A binder for this site has to satisfy several kinds of chemistry at once. The target, a phage repressor protein from Halococcus (possibly a single domain of it), presents a loop with exposed backbone and aromatic side chains, a helical patch that mixes small and nonpolar residues, and two positive charges. The binder is a 123-residue nanobody. All structures and outcomes described here come from computational prediction, and real binding may differ.

Target sequence: MDYPILQFLADLDGYWIKPASMCLNLPYGRQAVASHCATLAEHGLVERHTDVAAYRIVEKGRAYLQNELSVEDLRETSDENDKDEDEDGDESG

Starting nanobody: QVQLVESGGGLVQAGGSLRLSCAASGSLSRNGIMGWYRQAPGKERELVAAIDYDGRTDYADSVKGRFTISRDNAKNTVYLQMNSLKPEDTAVYYCNFEDDIIPPGGEPGPEYWGKGTPVTVSS

Predicted structure:
């Protein structure tokens, strides 16, 4: 849920988006979107508008989104951790 | 200034249908969401259904499959078709308009509410 919300907000960079508008474009209910936006704001990934319940992504949220993509790109094709003991040793940060 | 005027409320038997209308006087932003909210006595106002200019919709779980929101952009009018009505649908129904986005550096757009139209569903 968090990734689709962050990506949607990142695509509308700089705009403040209300949960009502997000749930018209995402497969989530209005209360679920509103709750997640509040949680993302508490974690500093999005900012809440001072006057209305509207949200926009901030630098920390963009970095989080990019870090998620980078981690996924660096993973081998496997969801199987059975073979993966040596993979953490292969990755240099 | 925009005024929202609801109509179509009334008394209806359970299992019946009603069609609510909300006409706007004046110009509305194309970036806005029109919606229906309802408030039963002693309860908080809750979203029933919403629709944007392009026709994307959202519904409260309690009304999905029974209520249909639609919009006529040429007439600046939104409709709520309410089928299979239940006593728990009894409430005052309010029409709402608000902008769904705020540009960078901009201010929130105006929000408008109708005066409400009562709906009573008898068992």
């Amino acid at each position: 849920m968090d990734y689709p919300i962050l990506q949607f907000l990142a695509d509308l960079d700089g705009y403040w988006i209300k949960p009502a508008s997000m749930c018209l474009n995402l497969p989530y209910g209005r209360q679920a979107v509103a709750s997640h936006c509040a949680t993302l704001a508490e974690h500093g990934l999005v900012e809440r508008h001072t006057d209305v319940a509207a949200y926009r992504i901030v630098e920390k949220g963009r970095a989080y989104l990019q870090n998620e993509l980078s981690v996924e790109d660096l993973r081998e094709t496997s969801d199987e951790n059975d073979k993966d003991e040596d993979e953490d040793g292969d990755e240099s940060g | 200034q925009v005024q929202l005027v609801e109509s179509g409320g009334g008394l209806v038997q359970a299992g019946g249908s009603l069609r609510l209308s909300c006409a706007a006087s004046g110009s509305l932003s194309r970036n806005g969401i029109m919606g229906w909210y309802r408030q039963a006595p002693g309860k908080e106002r809750e979203l029933v259904a919403a629709i944007d200019y392009d026709g994307r919709t959202d519904y409260a779980d309690s009304v999905k499959g029974r209520f249909t929101i639609s919009r006529d952009n040429a007439k600046n009018t939104v409709y709520l078709q309410m089928n299979s009505l239940k006593p728990e649908d009894t409430a005052v129904y309010y029409c709402n308009f608000e902008d769904d986005i705020i540009p960078p550096g901009g201010e929130p757009g105006p929000e408008y509410w109708g005066k409400g139209t009562p709906v009573t569903v008898s068992s």

Numbering is sequential along each chain, without an antibody numbering scheme. In the starting model, the nanobody's CDR3 runs along the target loop from G14 to K18, pairing backbones with W16 and K18, and reaches the target's H49 and V52. CDR1 and CDR2 cover the helical patch around the target's L24, while framework residues Y37 and L47 meet its R30. Every mutation is in the nanobody and is made on the best design so far.

The first round, E98D/I102M/P104R, scores below the starting design. These CDR3 positions had supplied a salt bridge to the target's K18, backbone pairing and packing with W16, and packing on G14 and Y15. The variant has no reliable predicted pose, so its contacts are unknown and no single mutation can be blamed.

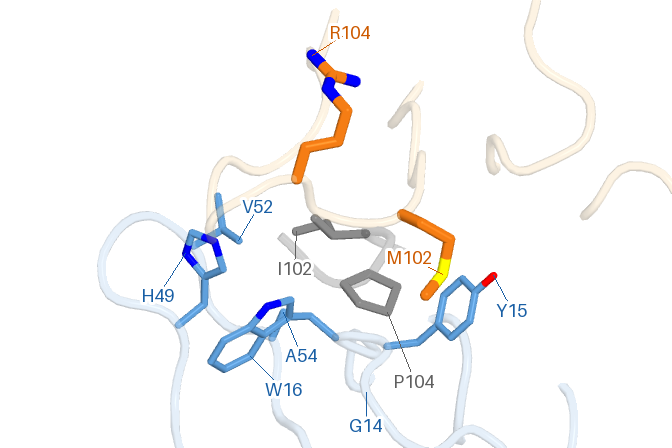
I102M and P104R laid onto the earlier pose near target G14, Y15 and W16, with old side chains gray, new ones orange and target residues blue. Dashes in these pictures mark polar contacts in a single prediction; the discussion ignores those that don't recur across predictions.

A50V/D58N/I102F is also predicted to bind worse. In CDR2, A50 only grazed the target's L24 and D58 rested on C23, while I102 in CDR3 lay against W16. The mutations add bulk at two positions and remove a charge at the third, but the model cannot place the variant with confidence, leaving the cause open.

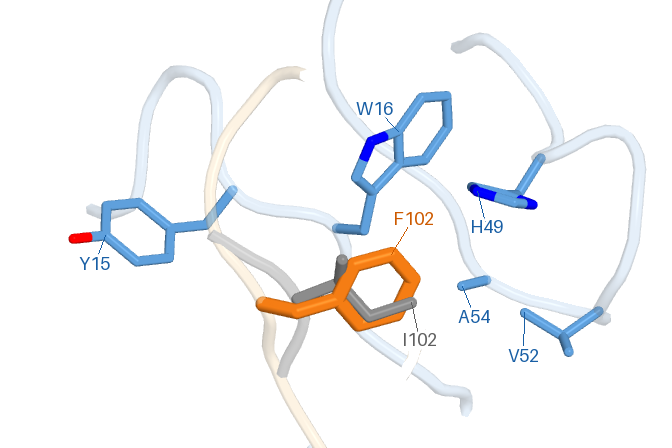
I102F with target Y15, W16, H49 and V52.

P104L alone scores about level with the starting design, which is retained. Proline packed on the target's G14 and Y15. Leucine packs on G14 and W16 and forms a backbone hydrogen bond with G14, plausibly through the amide hydrogen that proline lacks. The nanobody's D58 also gains a salt bridge to R30, yet these extra interactions bring no net advantage.

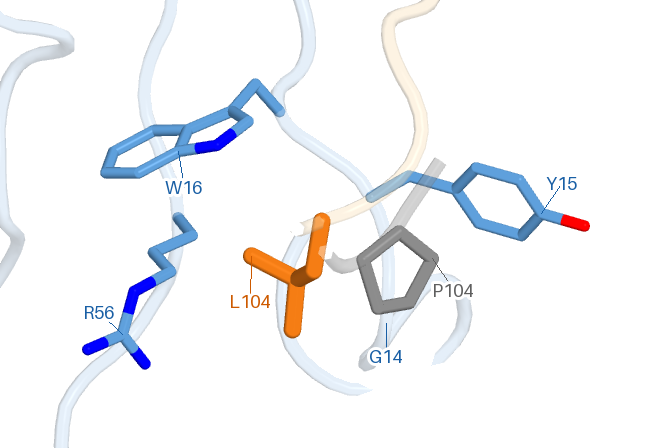
P104L with target G14, Y15 and W16.

With I101P/I102L/P104G, predicted binding is worse. The original residues cover the target loop from G14 to I17, with I101 against Y15 and I17. A new proline constrains the backbone and a glycine loosens it, so the shape of CDR3 may suffer, although no dependable pose emerges to support this.

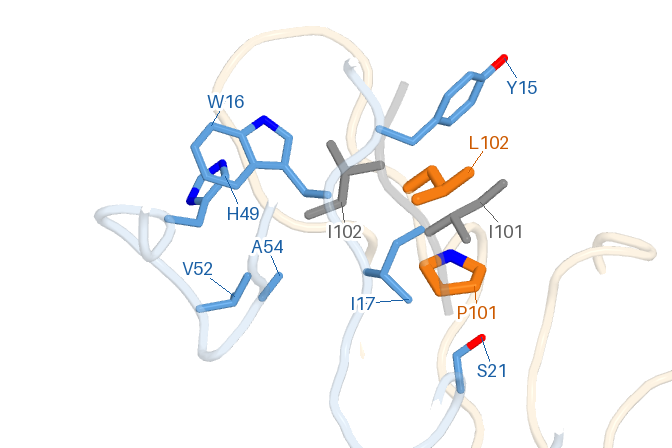
I101P and I102L laid onto the earlier pose beside target Y15, W16 and I17.

The combination I33M/D52W/D100Y scores below the starting design. I33 in CDR1 packed on the target's A20, S21 and L24, D52 in CDR2 on L24, and D100 in CDR3 on S21 while pairing backbones with K18. Longer or bulkier side chains could crowd this patch, but their placement is too uncertain to tell.

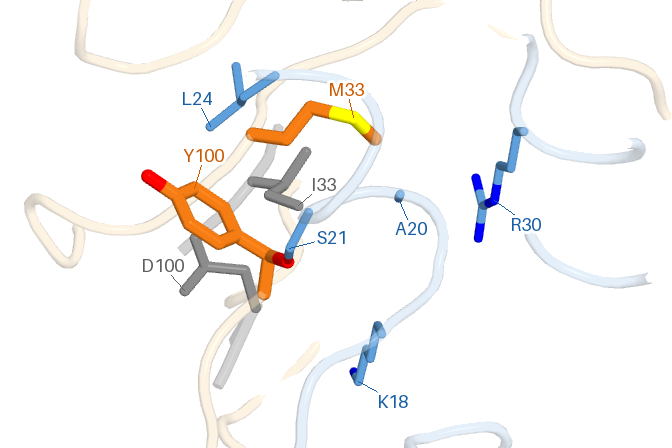
I33M and D100Y with target K18, A20, S21 and L24.

R56W/I101W/I102K is predicted to bind worse. It puts tryptophans where R56 met the target's L24 and I101 met Y15 and I17, and a charge where I102 met W16. No credible complex results, and the three effects cannot be separated.

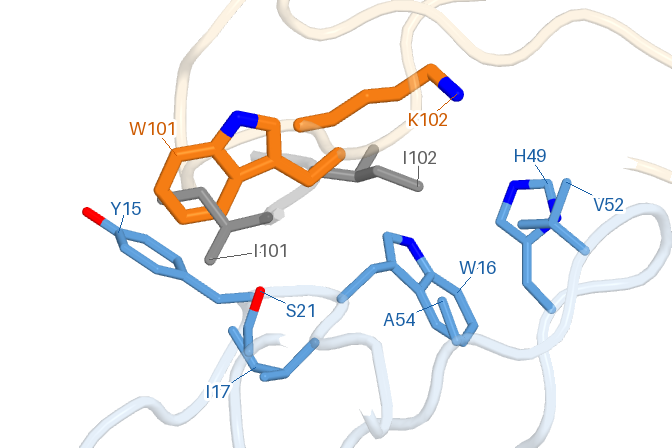
I101W and I102K with target Y15, W16 and I17.

D100T scores far above the starting design and becomes the best design so far. Threonine keeps the backbone pairing with the target's K18, packs on that residue, and hydrogen-bonds to S21, which aspartate had only packed against. Its small, branched side chain offers both a hydroxyl and a methyl group and favors an extended backbone, which probably suits this spot. Elsewhere, the nanobody's E98 gains packing on K18 and P103 on Y15, while D58 leaves C23.

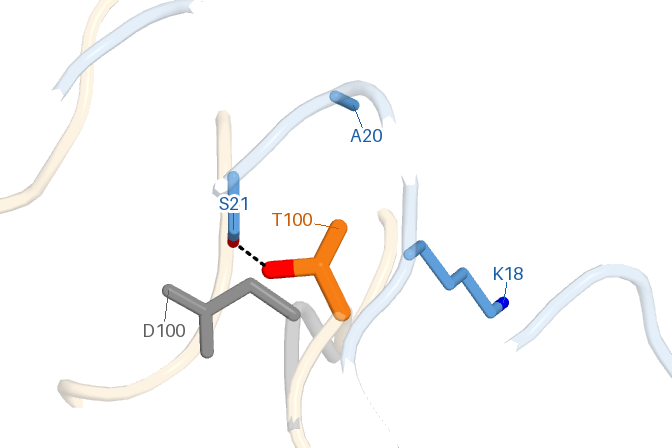
D100T with target K18, A20 and S21.

Made on this new background, P104R is predicted to bind much worse. Where proline sat snugly on the target's G14 and Y15, arginine only brushes D13, G14 and Y15. An unfavorable approach between the nanobody's E107 and the target's D51 disappears, without rescuing the result. Since leucine was tolerated here earlier, the position seems to need nonpolar packing more than proline specifically.

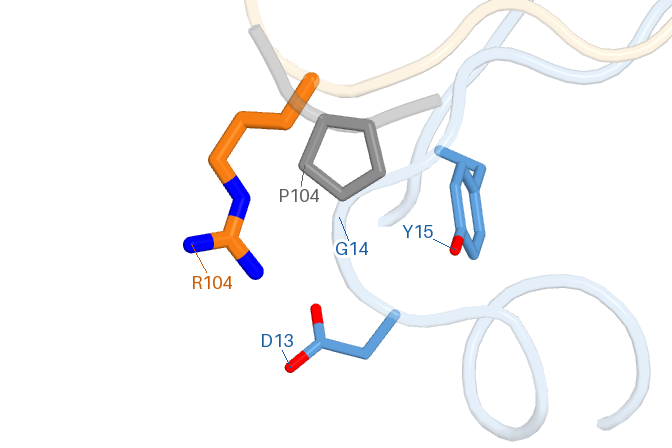
P104R with target D13, G14 and Y15.

R56I leaves predicted binding essentially unchanged and is not kept. In the D100T design, this CDR2 arginine packs on the target's L24 and N25 and hydrogen-bonds to N25. Isoleucine retains only the L24 contact, suggesting that the bond to N25 is dispensable when a nonpolar side chain covers the leucine.

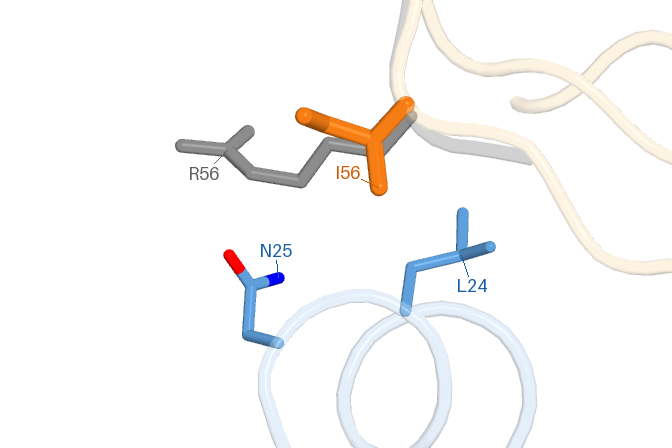
R56I with target L24 and N25.

D52L/D58E/I102Y falls far below the best design so far. Beforehand, D52 packed on the target's L24, D58 formed a salt bridge with R30, and I102 held W16. Glutamate preserves the charge, whereas the other two mutations alter polarity and shape more sharply. Without a trustworthy pose, their individual effects remain unknown.

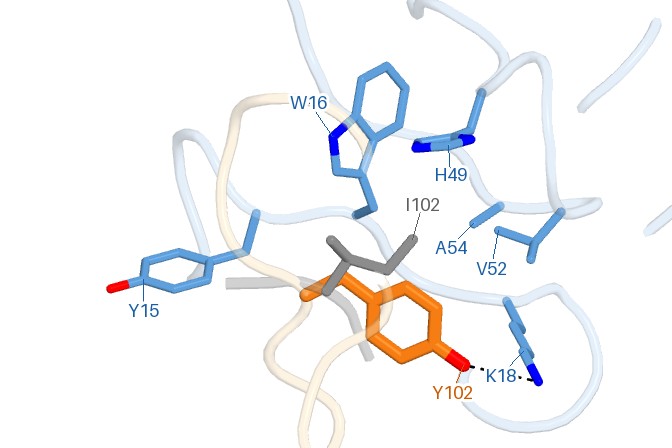
I102Y with target Y15, W16, H49 and V52.

Predicted binding is worse with P108S. This CDR3 proline packed on the target's H49 and V52, whereas serine makes only glancing contact with K18 and V52. The loss of a rigid, nonpolar ring is the likely cost. Once more, separating the nanobody's E107 from the target's D51 does not compensate.

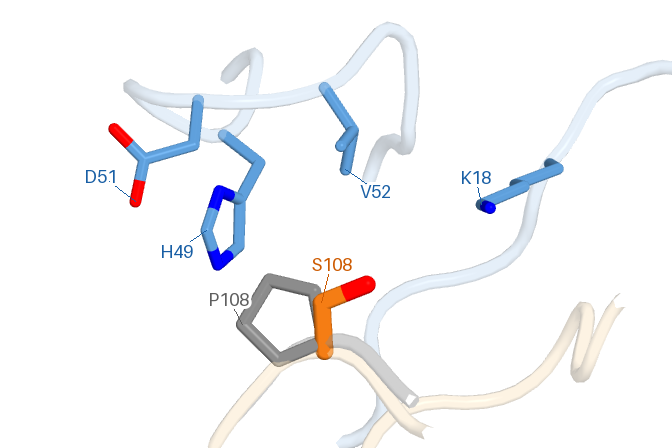
P108S with target K18, H49, D51 and V52.

I33L/T100D/I102K scores far below the best design so far. It reshapes the side chain on the target's A20, S21 and L24, undoes the threonine at K18 and S21, and sets a lysine where isoleucine met W16. The pose is unresolved. The reversal at position 100 probably contributes, given the earlier gain from D100T.

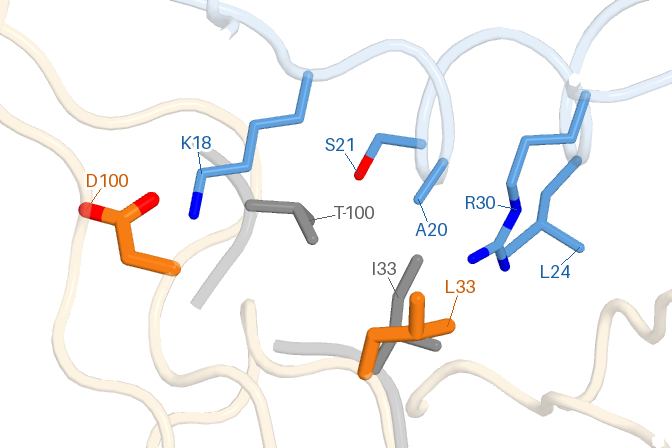
I33L and T100D laid onto the earlier pose near target K18, A20, S21 and L24.

The conservative mutation D52N is predicted to bind worse. Aspartate and asparagine both pack on the target's L24, so the contacts do not explain the decline. The charge may matter, or the carboxylate may help to shape CDR2.

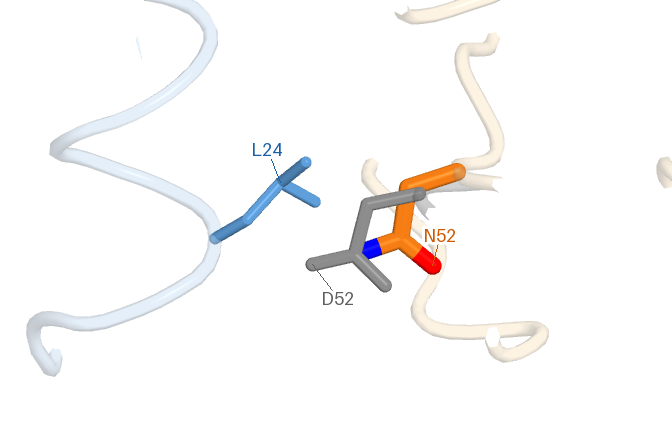
D52N with target L24.

P103F scores much lower than the best design so far. Proline rested on the target's Y15, and with phenylalanine the nanobody no longer has a well-defined pose. Although two aromatic rings could in principle stack, this position appears to need proline's compactness or its hold on the CDR3 backbone.

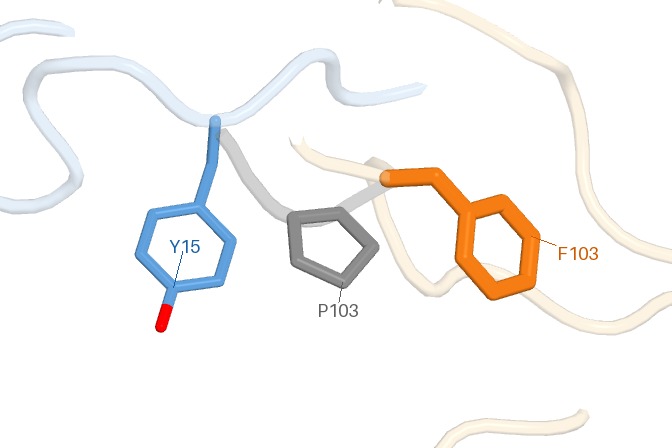
P103F laid onto the earlier pose beside target Y15.

D99I is predicted to bind much better, and joins T100 in the best design so far. Both aspartate and isoleucine hydrogen-bond to the target's K18 through their backbone, and the only added contact is between the nanobody's I101 and the target's S21. The benefit is therefore probably indirect. A β-branched residue may steady the extended stretch of CDR3, or removing the charge may ease its burial.

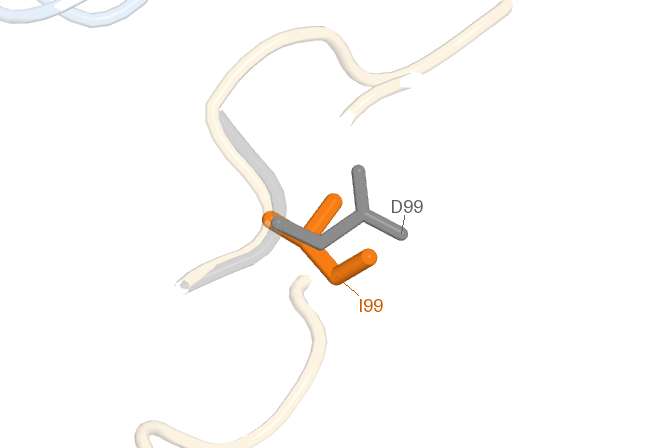
D99I, with no target residue close enough to be drawn.

T100Y scores far below this new design. Threonine had paired with the target's K18, packed on it and hydrogen-bonded to S21, while the tyrosine variant cannot be positioned reliably. Tyrosine also has a hydroxyl, but carries it at the end of a ring that is probably too large for the space.

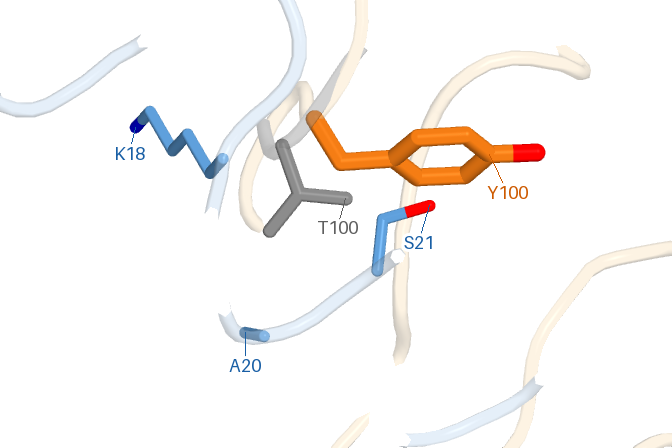
T100Y with target K18, A20 and S21.

The reversion T100D, now on its own, is predicted to bind much worse. Aspartate keeps the backbone pairing with the target's K18 and both packs on and hydrogen-bonds to S21. However, it loses the packing on K18, and the nanobody's I33 and I101 lose theirs on S21. The hydrogen bond alone thus seems insufficient, and threonine's advantage more likely lies in its shape and lack of charge.

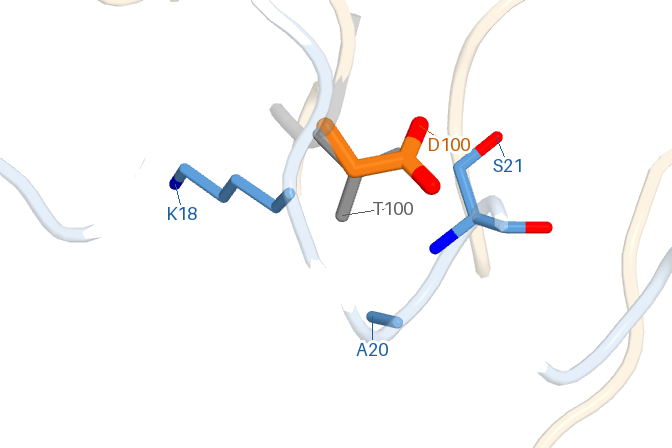
T100D with target K18, A20 and S21.

R56L/D58E/E98D scores above the best design so far, and all three mutations are carried forward. L56 keeps the packing on the target's L24 and gives up N25. D58, which in the preceding design only skimmed C23 and L24, becomes a longer glutamate that packs on R30 and forms a salt bridge with it. D98 retains the salt bridge to K18 but loses the packing there. The R30 contact is a plausible source of the gain, though none of these mutations is tested alone.

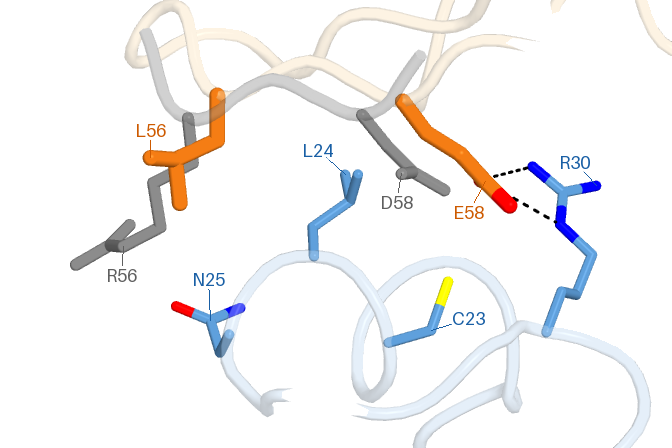
R56L and D58E with target C23, L24, N25 and R30.

For I99Y/T100Y/P104N, predicted binding is far worse. Two tyrosines replace the branched residues that hold the target's K18, and a polar asparagine replaces the proline on G14 and Y15. The model finds no convincing pose. T100Y was already very damaging alone and may be enough to account for the result.

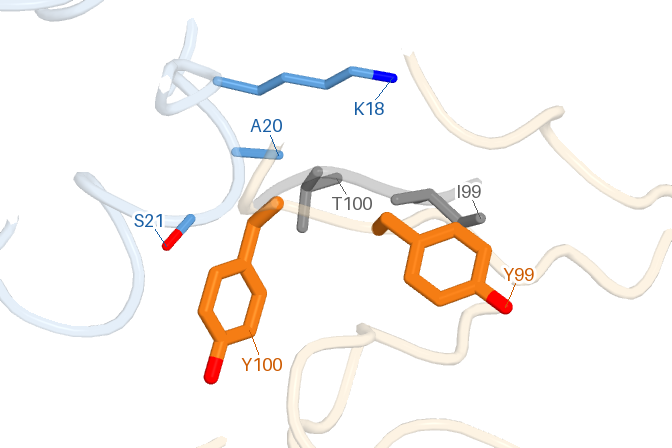
I99Y and T100Y with target K18, A20 and S21.

The best design overall carries R56L/D58E/E98D/D99I/D100T. It scores far above the starting nanobody, and its interface is predicted with confidence.

Final nanobody: QVQLVESGGGLVQAGGSLRLSCAASGSLSRNGIMGWYRQAPGKERELVAAIDYDGLTEYADSVKGRFTISRDNAKNTVYLQMNSLKPEDTAVYYCNFDITIIPPGGEPGPEYWGKGTPVTVSS

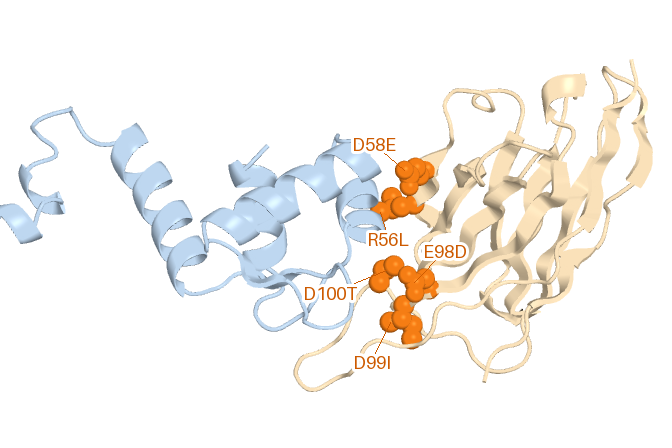
The final complex, with the target pale blue, the nanobody pale orange and the side chains that differ from the start as orange spheres.

The predictions favor a binder whose CDR3 pairs its backbone with the target's W16 and K18. The clearest gains come from uncharged, β-branched residues in this stretch: isoleucine at nanobody position 99, and threonine at 100, where it fits against K18 and S21. The best design keeps isoleucines at 101 and 102 against the target's Y15, I17 and W16, although these are only ever changed alongside other positions. Proline is favored at 103 against Y15 and at 108 against H49 and V52, while either proline or leucine serves at 104 beside G14.

Around this core, the favored design covers the target's L24 with I33, D52 and L56. It meets K18 with an acidic residue at 98, and R30 with glutamate at 58, supported by framework Y37 and L47. The predictions argue against tyrosine or aspartate at 100, aspartate at 99, phenylalanine at 103, arginine at 104, serine at 108 and asparagine at 52. On this target, they tend to reward compact side chains that fit closely along the paired backbone over added bulk.